Scientist: The target is the serine threonine-protein kinase pdik1l-like, from birds.

Target sequence: MNEYLLSRSPDAQLNHSFMRQLSSAVAFLHRNQIVHRDLKSDNILISHRRGSPVVKVADFGLSKVCQGKGNVNQHRFSSACGSNFYMAPEVWEGHYTAKADIFALGIIFWAMVERITFRDRDTEKELLGTYICQGKELIPLGEALLENPNMKLKIPLKNKRSMPDDLCKLLRDMLAFNPKERLDAFQLEVRIRLISYGKKRQRSVS

Starting binder: SERREEMREEFSNLENVLEYFKEEGYSSDEIYKFMEKVLKQLAEEYGTGEVAEEFRREREEIERKFR

The predicted pose of the binder on its target:
């Protein structure tokens, strides 16, 4: 997904299509009691169906299937790799829920719309992801929220014309500090279809 | 067409999960049981009406792949 989007001009209709497909994919996982746990822009693959681009979520290597008594133990991420930019505040404290996947999607969606990137040190790829700039340092948003839970997110960061108010509110709701206040995948699936962003403007004249 | 796209998306999401289960070493019986549970649920939504024939073909294809 990263190379596909970054090689093209910004396209709100394409962005909305990918956001909707990603919301559907995560809702499907959660409906089936699967939590991904490592959603990041590099885990989103592009394929084509009837000439149209489609997205797929890949790399379930950290996924947890929540099926009865056989649940695996949760592991804390201690790596300072690119995955840290997508980590919800509660994940930094070792708490994994389905809501952590929603936070990671919020980071990805924000970065897709505003073309916010970082250079991954391991792969040297330019990856879509959102963060706080503090001098020359890039601070993961979830870590920054953990230190200041009442921090107001500046959305949009770059271009006020890139996002209508309903998309800005959706992103804030996806990035809520408290996972109990953060929307779930089923609410996201509904809201992404209702926002005005990326929809073809209707020519309703007299 | 929107309903048809939604149905195809459900099959793509299902296939993605089935490939994951296969890579994780789930048995063919476990994969088949999960697949049939999801397909039964999808049949309630897409098994009748304008997309029913395409649903049947998609179901037969995915069942053949993960049998």
């Amino acid at each position: 997904m990263n190379e596909y989007l970054l090689s093209r001009s910004p396209d709100a209709q394409l962005n909305h299509s990918f956001m909707r497909q990603l919301s559907s994919a995560v809702a499907f996982l959660h409906r089936n009691q699967i939590v991904h746990r490592d959603l990041k822009s590099d885990n989103i693959l592009i394929s084509h169906r009837r000439g149209s681009p489609v997205v797929k979520v890949a790399d379930f290597g950290l996924s947890k299937v929540c099926q009865g008594k056989g649940n695996v133990n949760q592991h804390r991420f201690s790596s300072a790799c690119g995955s840290n930019f997508y980590m919800a505040p509660e994940v930094w404290e070792g708490h994994y829920t389905a809501k952590a996947d929603i936070f990671a999607l919020g980071i990805i969606f924000w970065a897709m719309v505003e073309r916010i990137t970082f250079r991954d040190r391991d792969t040297e790829k330019e990856l879509l992801g959102t963060y706080i700039c503090q001098g020359k340092e890039l601070i993961p948003l979830g870590e920054a929220l953990l230190e200041n839970p009442n921090m107001k997110l500046k959305i949009p960061l770059k271009n006020k014309r890139s996002m209508p108010d309903d998309l800005c509110k959706l992103l804030r709701d996806m990035l809520a500090f408290n996972p109990k206040e953060r929307l779930d995948a089923f609410q996201l699936e509904v809201r992404i279809r209702l926002i005005s962003y990326g929809k073809k403007r209707q020519r309703s004249v007299s | 067409s929107e309903r048809r796209e939604e149905m195809r998306e459900e099959f793509s999401n299902l296939e993605n999960v089935l490939e994951y289960f296969k890579e994780e070493g789930y048995s063919s019986d476990e994969i088949y049981k999960f697949m049939e549970k999801v397909l039964k649920q999808l049949a309630e939504e897409y098994g009748t009406g304008e997309v029913a024939e395409e649903f049947r073909r998609e179901r037969e294809e995915i069942e053949r792949k993960f049998r």

All binding outcomes here are predicted from computed structures of the complex, and nothing is measured.

Assess whether N13->E with V17->M, both in the binder's first helix, damages binding.

Colleague: It does; predicted binding suffers badly. N13 hydrogen-bonds to target S24 and rests against A25 and F28, while V17 touches target F28 and I34. The longer replacements may crowd this patch, but the variant has no reliable placement, and the two effects can't be separated.

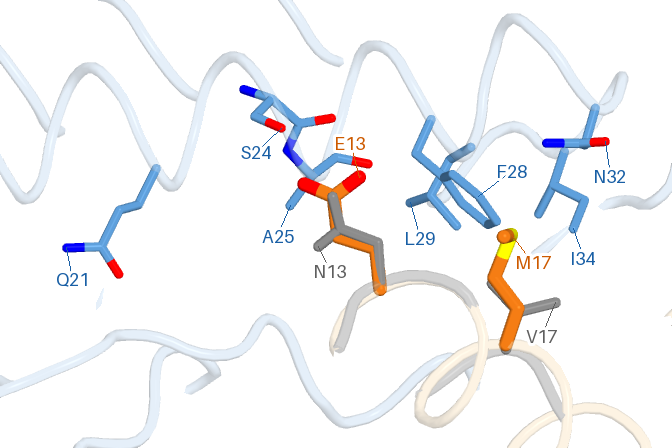
N13->E and V17->M overlaid on the earlier pose near target S24, F28 and I34, with old side chains gray, new ones orange and target residues blue. These views use one predicted model apiece and draw its polar contacts as dashes; the text goes by what most predictions agree on, which may be fewer bonds.

Scientist: Does N13->F alone lose or gain affinity against the starting design?

Colleague: It loses a great deal of predicted affinity, leaving no dependable pose. Phenylalanine can't hydrogen-bond to target S24, and the site probably needs asparagine's compact, neutral amide.

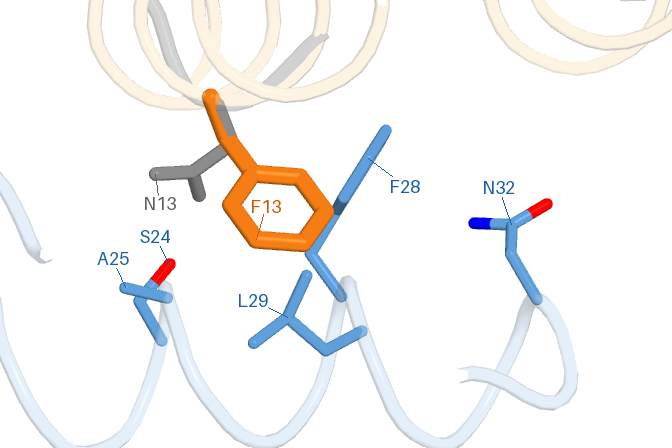
N13->F overlaid on the earlier pose near target S24, A25 and F28.

Scientist: What is the expected affinity change for E10->M, N13->D and F34->W?

Colleague: A large decrease, with the placement uncertain. Methionine can't keep E10's salt bridge to target R31, aspartate puts charge beside target F28, and tryptophan enlarges a second-helix residue that touches target N32. Any of these could contribute.

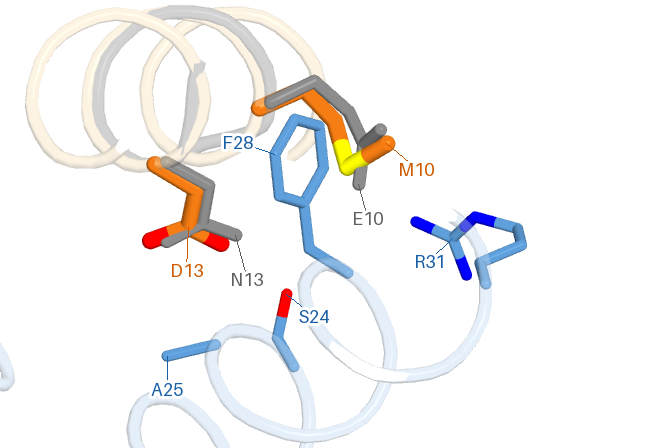
N13->D and E10->M overlaid on the earlier pose near target S24, F28 and R31.

Scientist: Assess whether S12->N, in the first helix, harms binding.

Colleague: It doesn't; predicted binding is stable. Serine only grazes target R49 and K56, whereas asparagine hydrogen-bonds to R49. Binder R8 and N16 lose their bonds to the backbone of target R49 and V57, perhaps cancelling the benefit. The starting design remains the template.

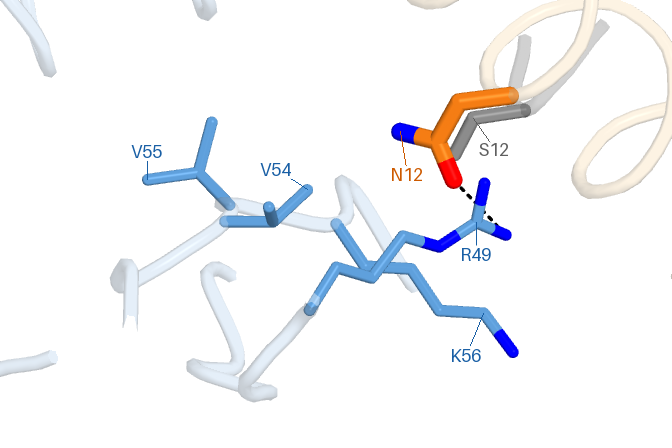
S12->N beside target R49 and K56.

Scientist: Does L14->V with F21->I lose or gain affinity?

Colleague: It loses heavily in the prediction, and no trustworthy pose emerges. These first-helix residues cover target F28 and I34, respectively. Smaller, beta-branched replacements may fall short of that hydrophobic surface, and they suit helices less well.

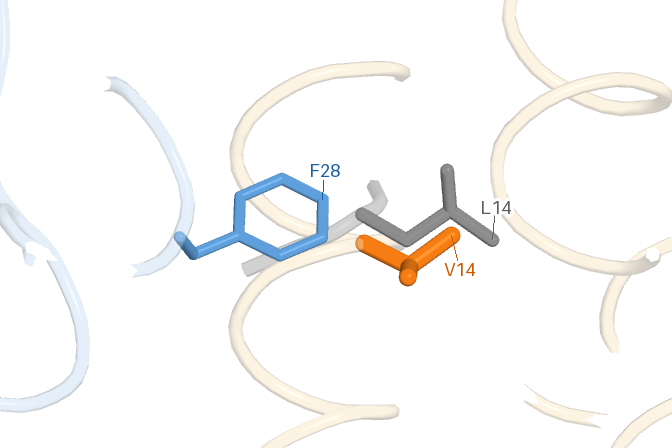
L14->V beside target F28.

Scientist: What change is expected from N13->V, L14->F and Y20->A?

Colleague: A steep decrease, without a credible pose. Valine lacks the amide that bonds to target S24, phenylalanine adds bulk at target F28, and alanine removes the first-helix ring lying against target F60. Their individual shares are unclear.

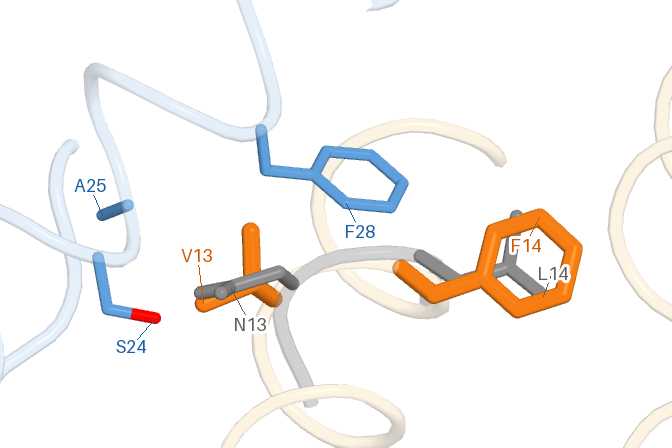
N13->V and L14->F overlaid on the earlier pose near target S24, A25 and F28.

Scientist: Assess whether E2->Q, R8->L and N13->D damage binding.

Colleague: They do; modelled binding suffers severely, and the placement is unreliable. Early in the first helix, E2 pairs with target R193, and R8 contacts target R49 and R50. Both lose their charge, but replacing N13 is the common thread with several earlier losses.

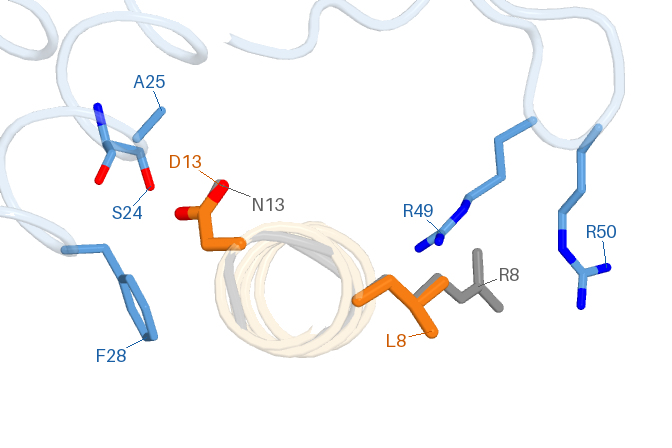
N13->D and R8->L overlaid on the earlier pose near target S24, F28, R49 and R50.

Scientist: Does R8->K with E10->D lose or gain against the template?

Colleague: It loses predicted affinity. Lysine gives up arginine's contacts with target R49 yet stays near the positive R50. Aspartate, apparently too short, drops the salt bridge to target R31, and binder E2's bridge to R193 goes too. Preserving charge doesn't preserve reach.

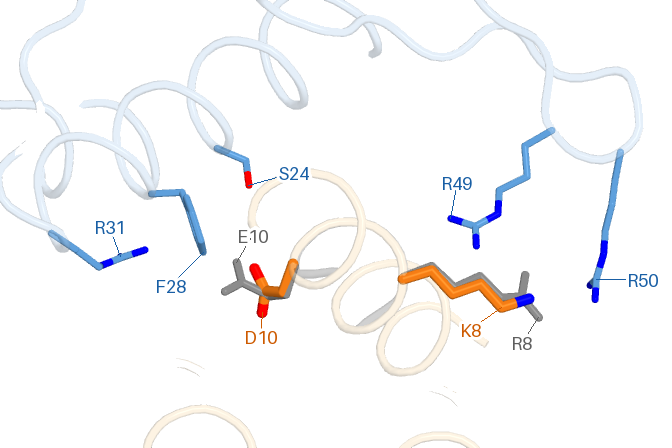
R8->K and E10->D near target R31, R49 and R50.

Scientist: What is the expected change for S12->N with Y20->Q?

Colleague: An increase, making this the template. N12 again bonds to target R49. Where tyrosine only leaned on target F60, glutamine contacts both A58 and F60 and hydrogen-bonds to the D59 backbone. Binder V17 also reaches F60, though R8 loses contacts. Since S12->N alone is neutral, glutamine probably drives the gain.

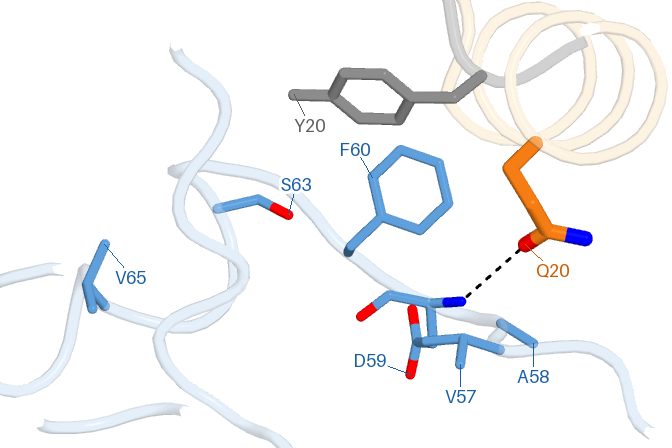
Y20->Q beside target A58, D59 and F60.

Scientist: Assess whether E9->L, in the first helix, damages binding.

Colleague: It doesn't; predicted binding improves, and the mutation joins the template. Glutamate pairs with target R20 and bonds to S24, but sits near the negative E189. Leucine instead nestles against target Q21 and S24, while binder E5 takes over the R20 bridge and N13 gains a bond to the S24 backbone. Better packing and less repulsion plausibly explain it.

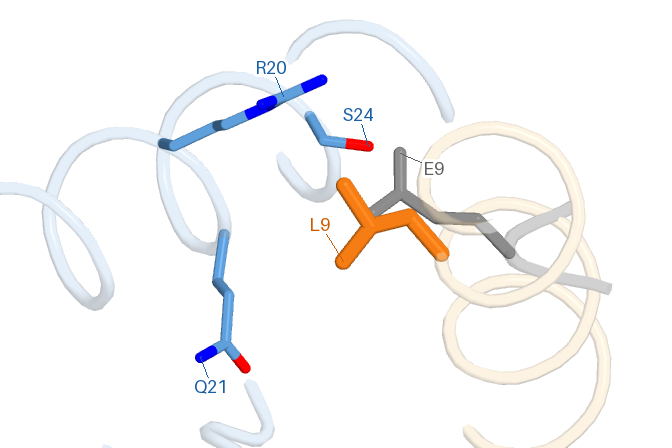
E9->L beside target R20, Q21 and S24.

Scientist: Does K37->R, in the second helix, lose or gain affinity?

Colleague: Neither, by prediction, so the template stands. Both side chains lack lasting contact with the target. Binder E2 gains a bridge to target R20 and F34 touches target I34, without evident benefit.

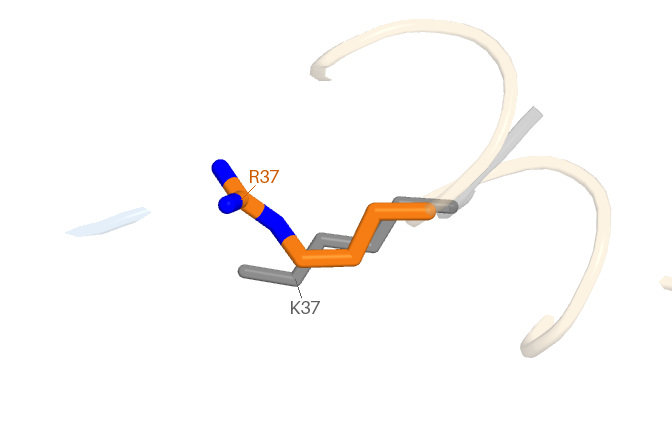
K37->R, with no target residue close enough to show.

Scientist: What is the expected change for the reversal Q20->Y?

Colleague: A large decrease. Glutamine hydrogen-bonds to the backbone of target V57 and D59 and lies against A58 and F60. With tyrosine, the binder adopts another pose, and the ring meets target F28. The amide's backbone bonds seem to anchor the current template.

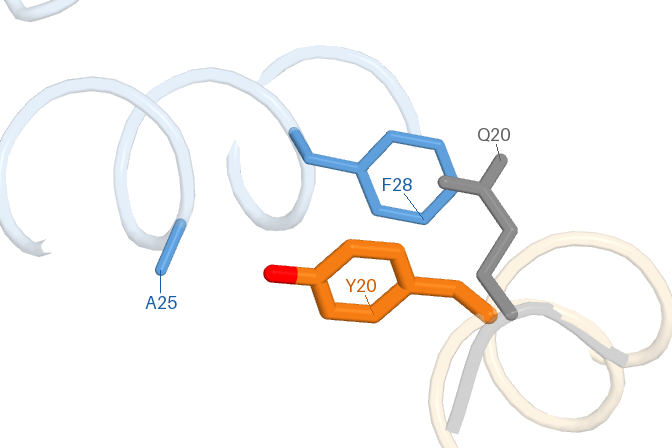
Q20->Y near target A25 and F28, with the old binder overlaid on the new pose.

Scientist: Assess whether Y32->H, in the second helix, hurts binding.

Colleague: It doesn't; computed binding is stable, and the template is unchanged. Neither ring steadily touches the target. Binder F34 picks up target F28 and I34, while E58, in the third helix, loses its bridge to target R50.

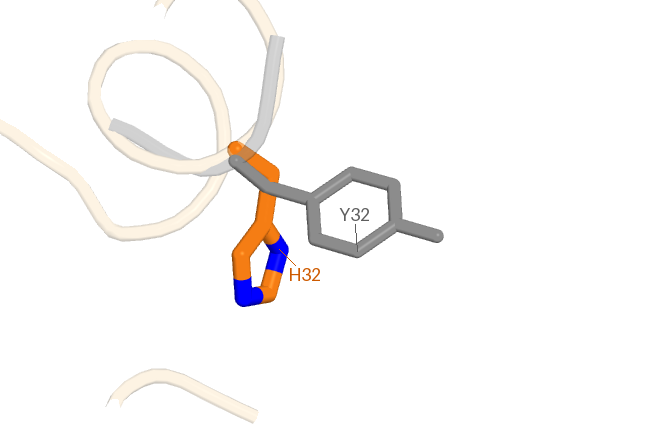
Y32->H, with no target residue near enough to show.

Scientist: Does E2->V lose or gain affinity?

Colleague: Neither gain nor loss is predicted, so E2 stays. In this template it only brushes target R20 and R193, so valine, which makes no lasting contact, probably sacrifices little.

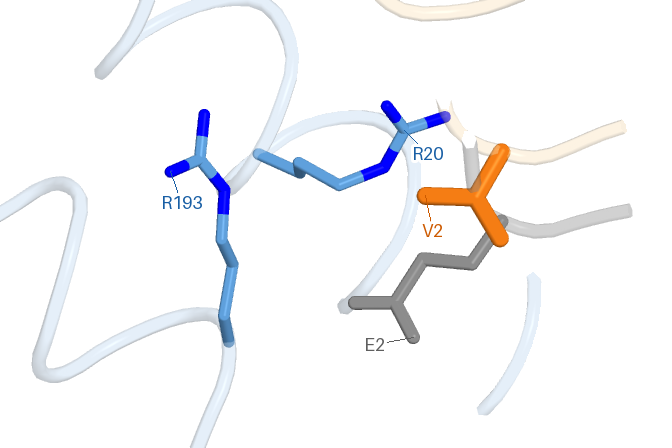
E2->V near target R20 and R193.

Scientist: What change is expected from E6->R, E24->Q and K37->R?

Colleague: An increase, and all three enter the template. In the first helix, R6 lies against target R193, which E6 scarcely reaches, and binder E5 gains a bridge to R193. Q24 gives up glutamate's bond to the target G61 backbone, and R37 just skims target N32. The rearrangement around R193 may help, but the contacts don't settle the cause.

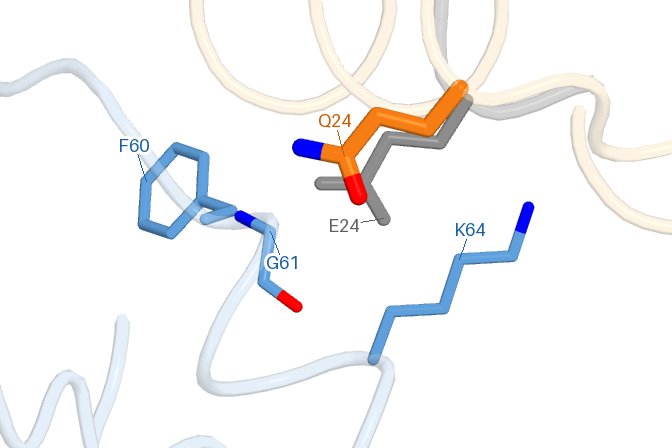
E24->Q near target F60, G61 and K64.

Scientist: Assess whether R8->E, Q24->K and R37->K damage binding.

Colleague: They don't; predicted binding holds level, and none is kept. E8 removes a like charge near target R50 but hardly touches it, K24 settles against target G61, and K37 grazes target Q33. Binder E15 and E58 lose bridges to target R49 and R50, possibly offsetting any benefit.

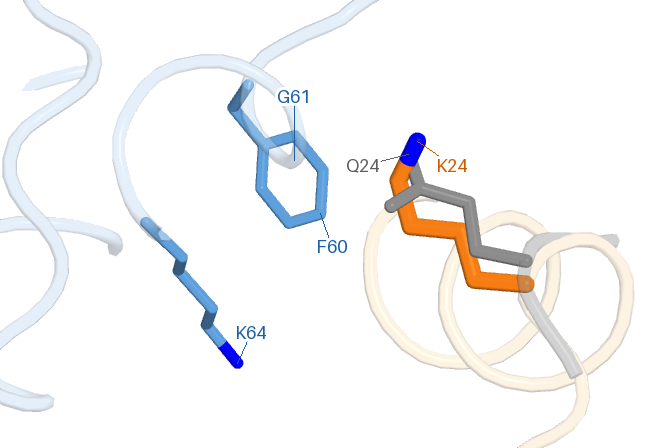
Q24->K near target F60, G61 and K64.

Scientist: Does the variant with R6->H, L9->A and E19->L lose or gain affinity?

Colleague: It loses substantially in the model. Histidine barely reaches target R193, alanine surrenders most of leucine's contact with target Q21 and S24, and L19 can't keep glutamate's salt bridge to target K56. Binder E2 and E5 also let go of R193. These losses along the first helix probably add up.

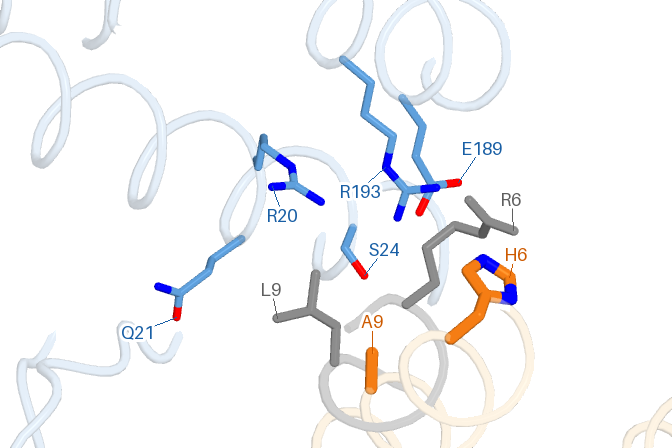
L9->A and R6->H near target Q21, S24 and R193.

Scientist: What is the expected change for R6->H, L14->Q and Q41->L?

Colleague: A large decrease, with no convincing pose. Histidine shortens the side chain at target R193, and glutamine puts a polar group where leucine covers target F28. Q41, in the second helix, has no steady target contact, so the other two are likelier causes.

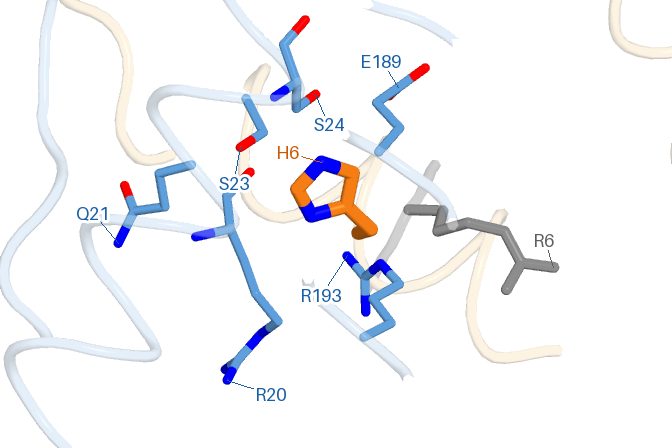
R6->H overlaid on the earlier pose near target R20, E189 and R193.

Scientist: Which design is best overall?

Colleague: The template carrying E6->R, E9->L, S12->N, Y20->Q, E24->Q and K37->R. It is predicted to bind far better than the start, with a confidently modelled interface.

Final binder: SERRERMRLEFNNLENVLEQFKEQGYSSDEIYKFMERVLKQLAEEYGTGEVAEEFRREREEIERKFR

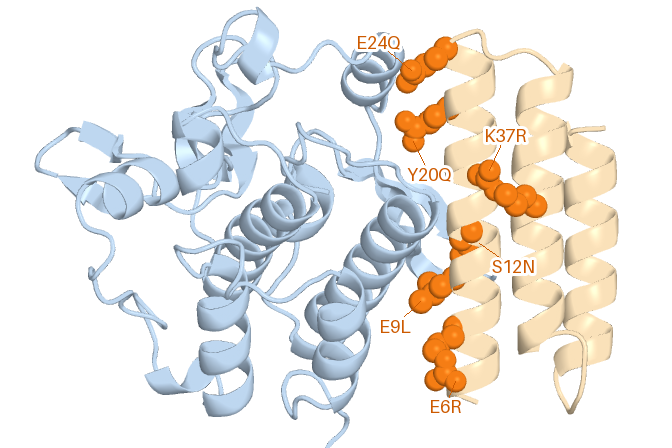
The whole final complex, with the target pale blue, the binder pale orange and side chains that differ from the start as orange spheres.

Scientist: What does this target want from a binder?

Colleague: The predictions favor a first helix with two neutral amides: N13 bonding to target S24, and Q20 bonding to the backbone of target V57 and D59. They also favor leucine at binder position 9, against target Q21 and S24. Hydrophobic L14, V17, F21, F34 and V38 cover the patch around target F28, I34 and F60, though none is tested alone.

Around that core, the models pair binder glutamates with the target's positive residues: E5 with R20 and R193, E10 with R31, E15 with R49, E19 with K56 and E58 with R50. Binder positions 2, 24, 32 and 37 appear tolerant.

The predictions argue against replacing N13 or restoring tyrosine at position 20. Less firmly, since those mutations come in groups, they discourage changing L14 or shortening R6, L9 and E10.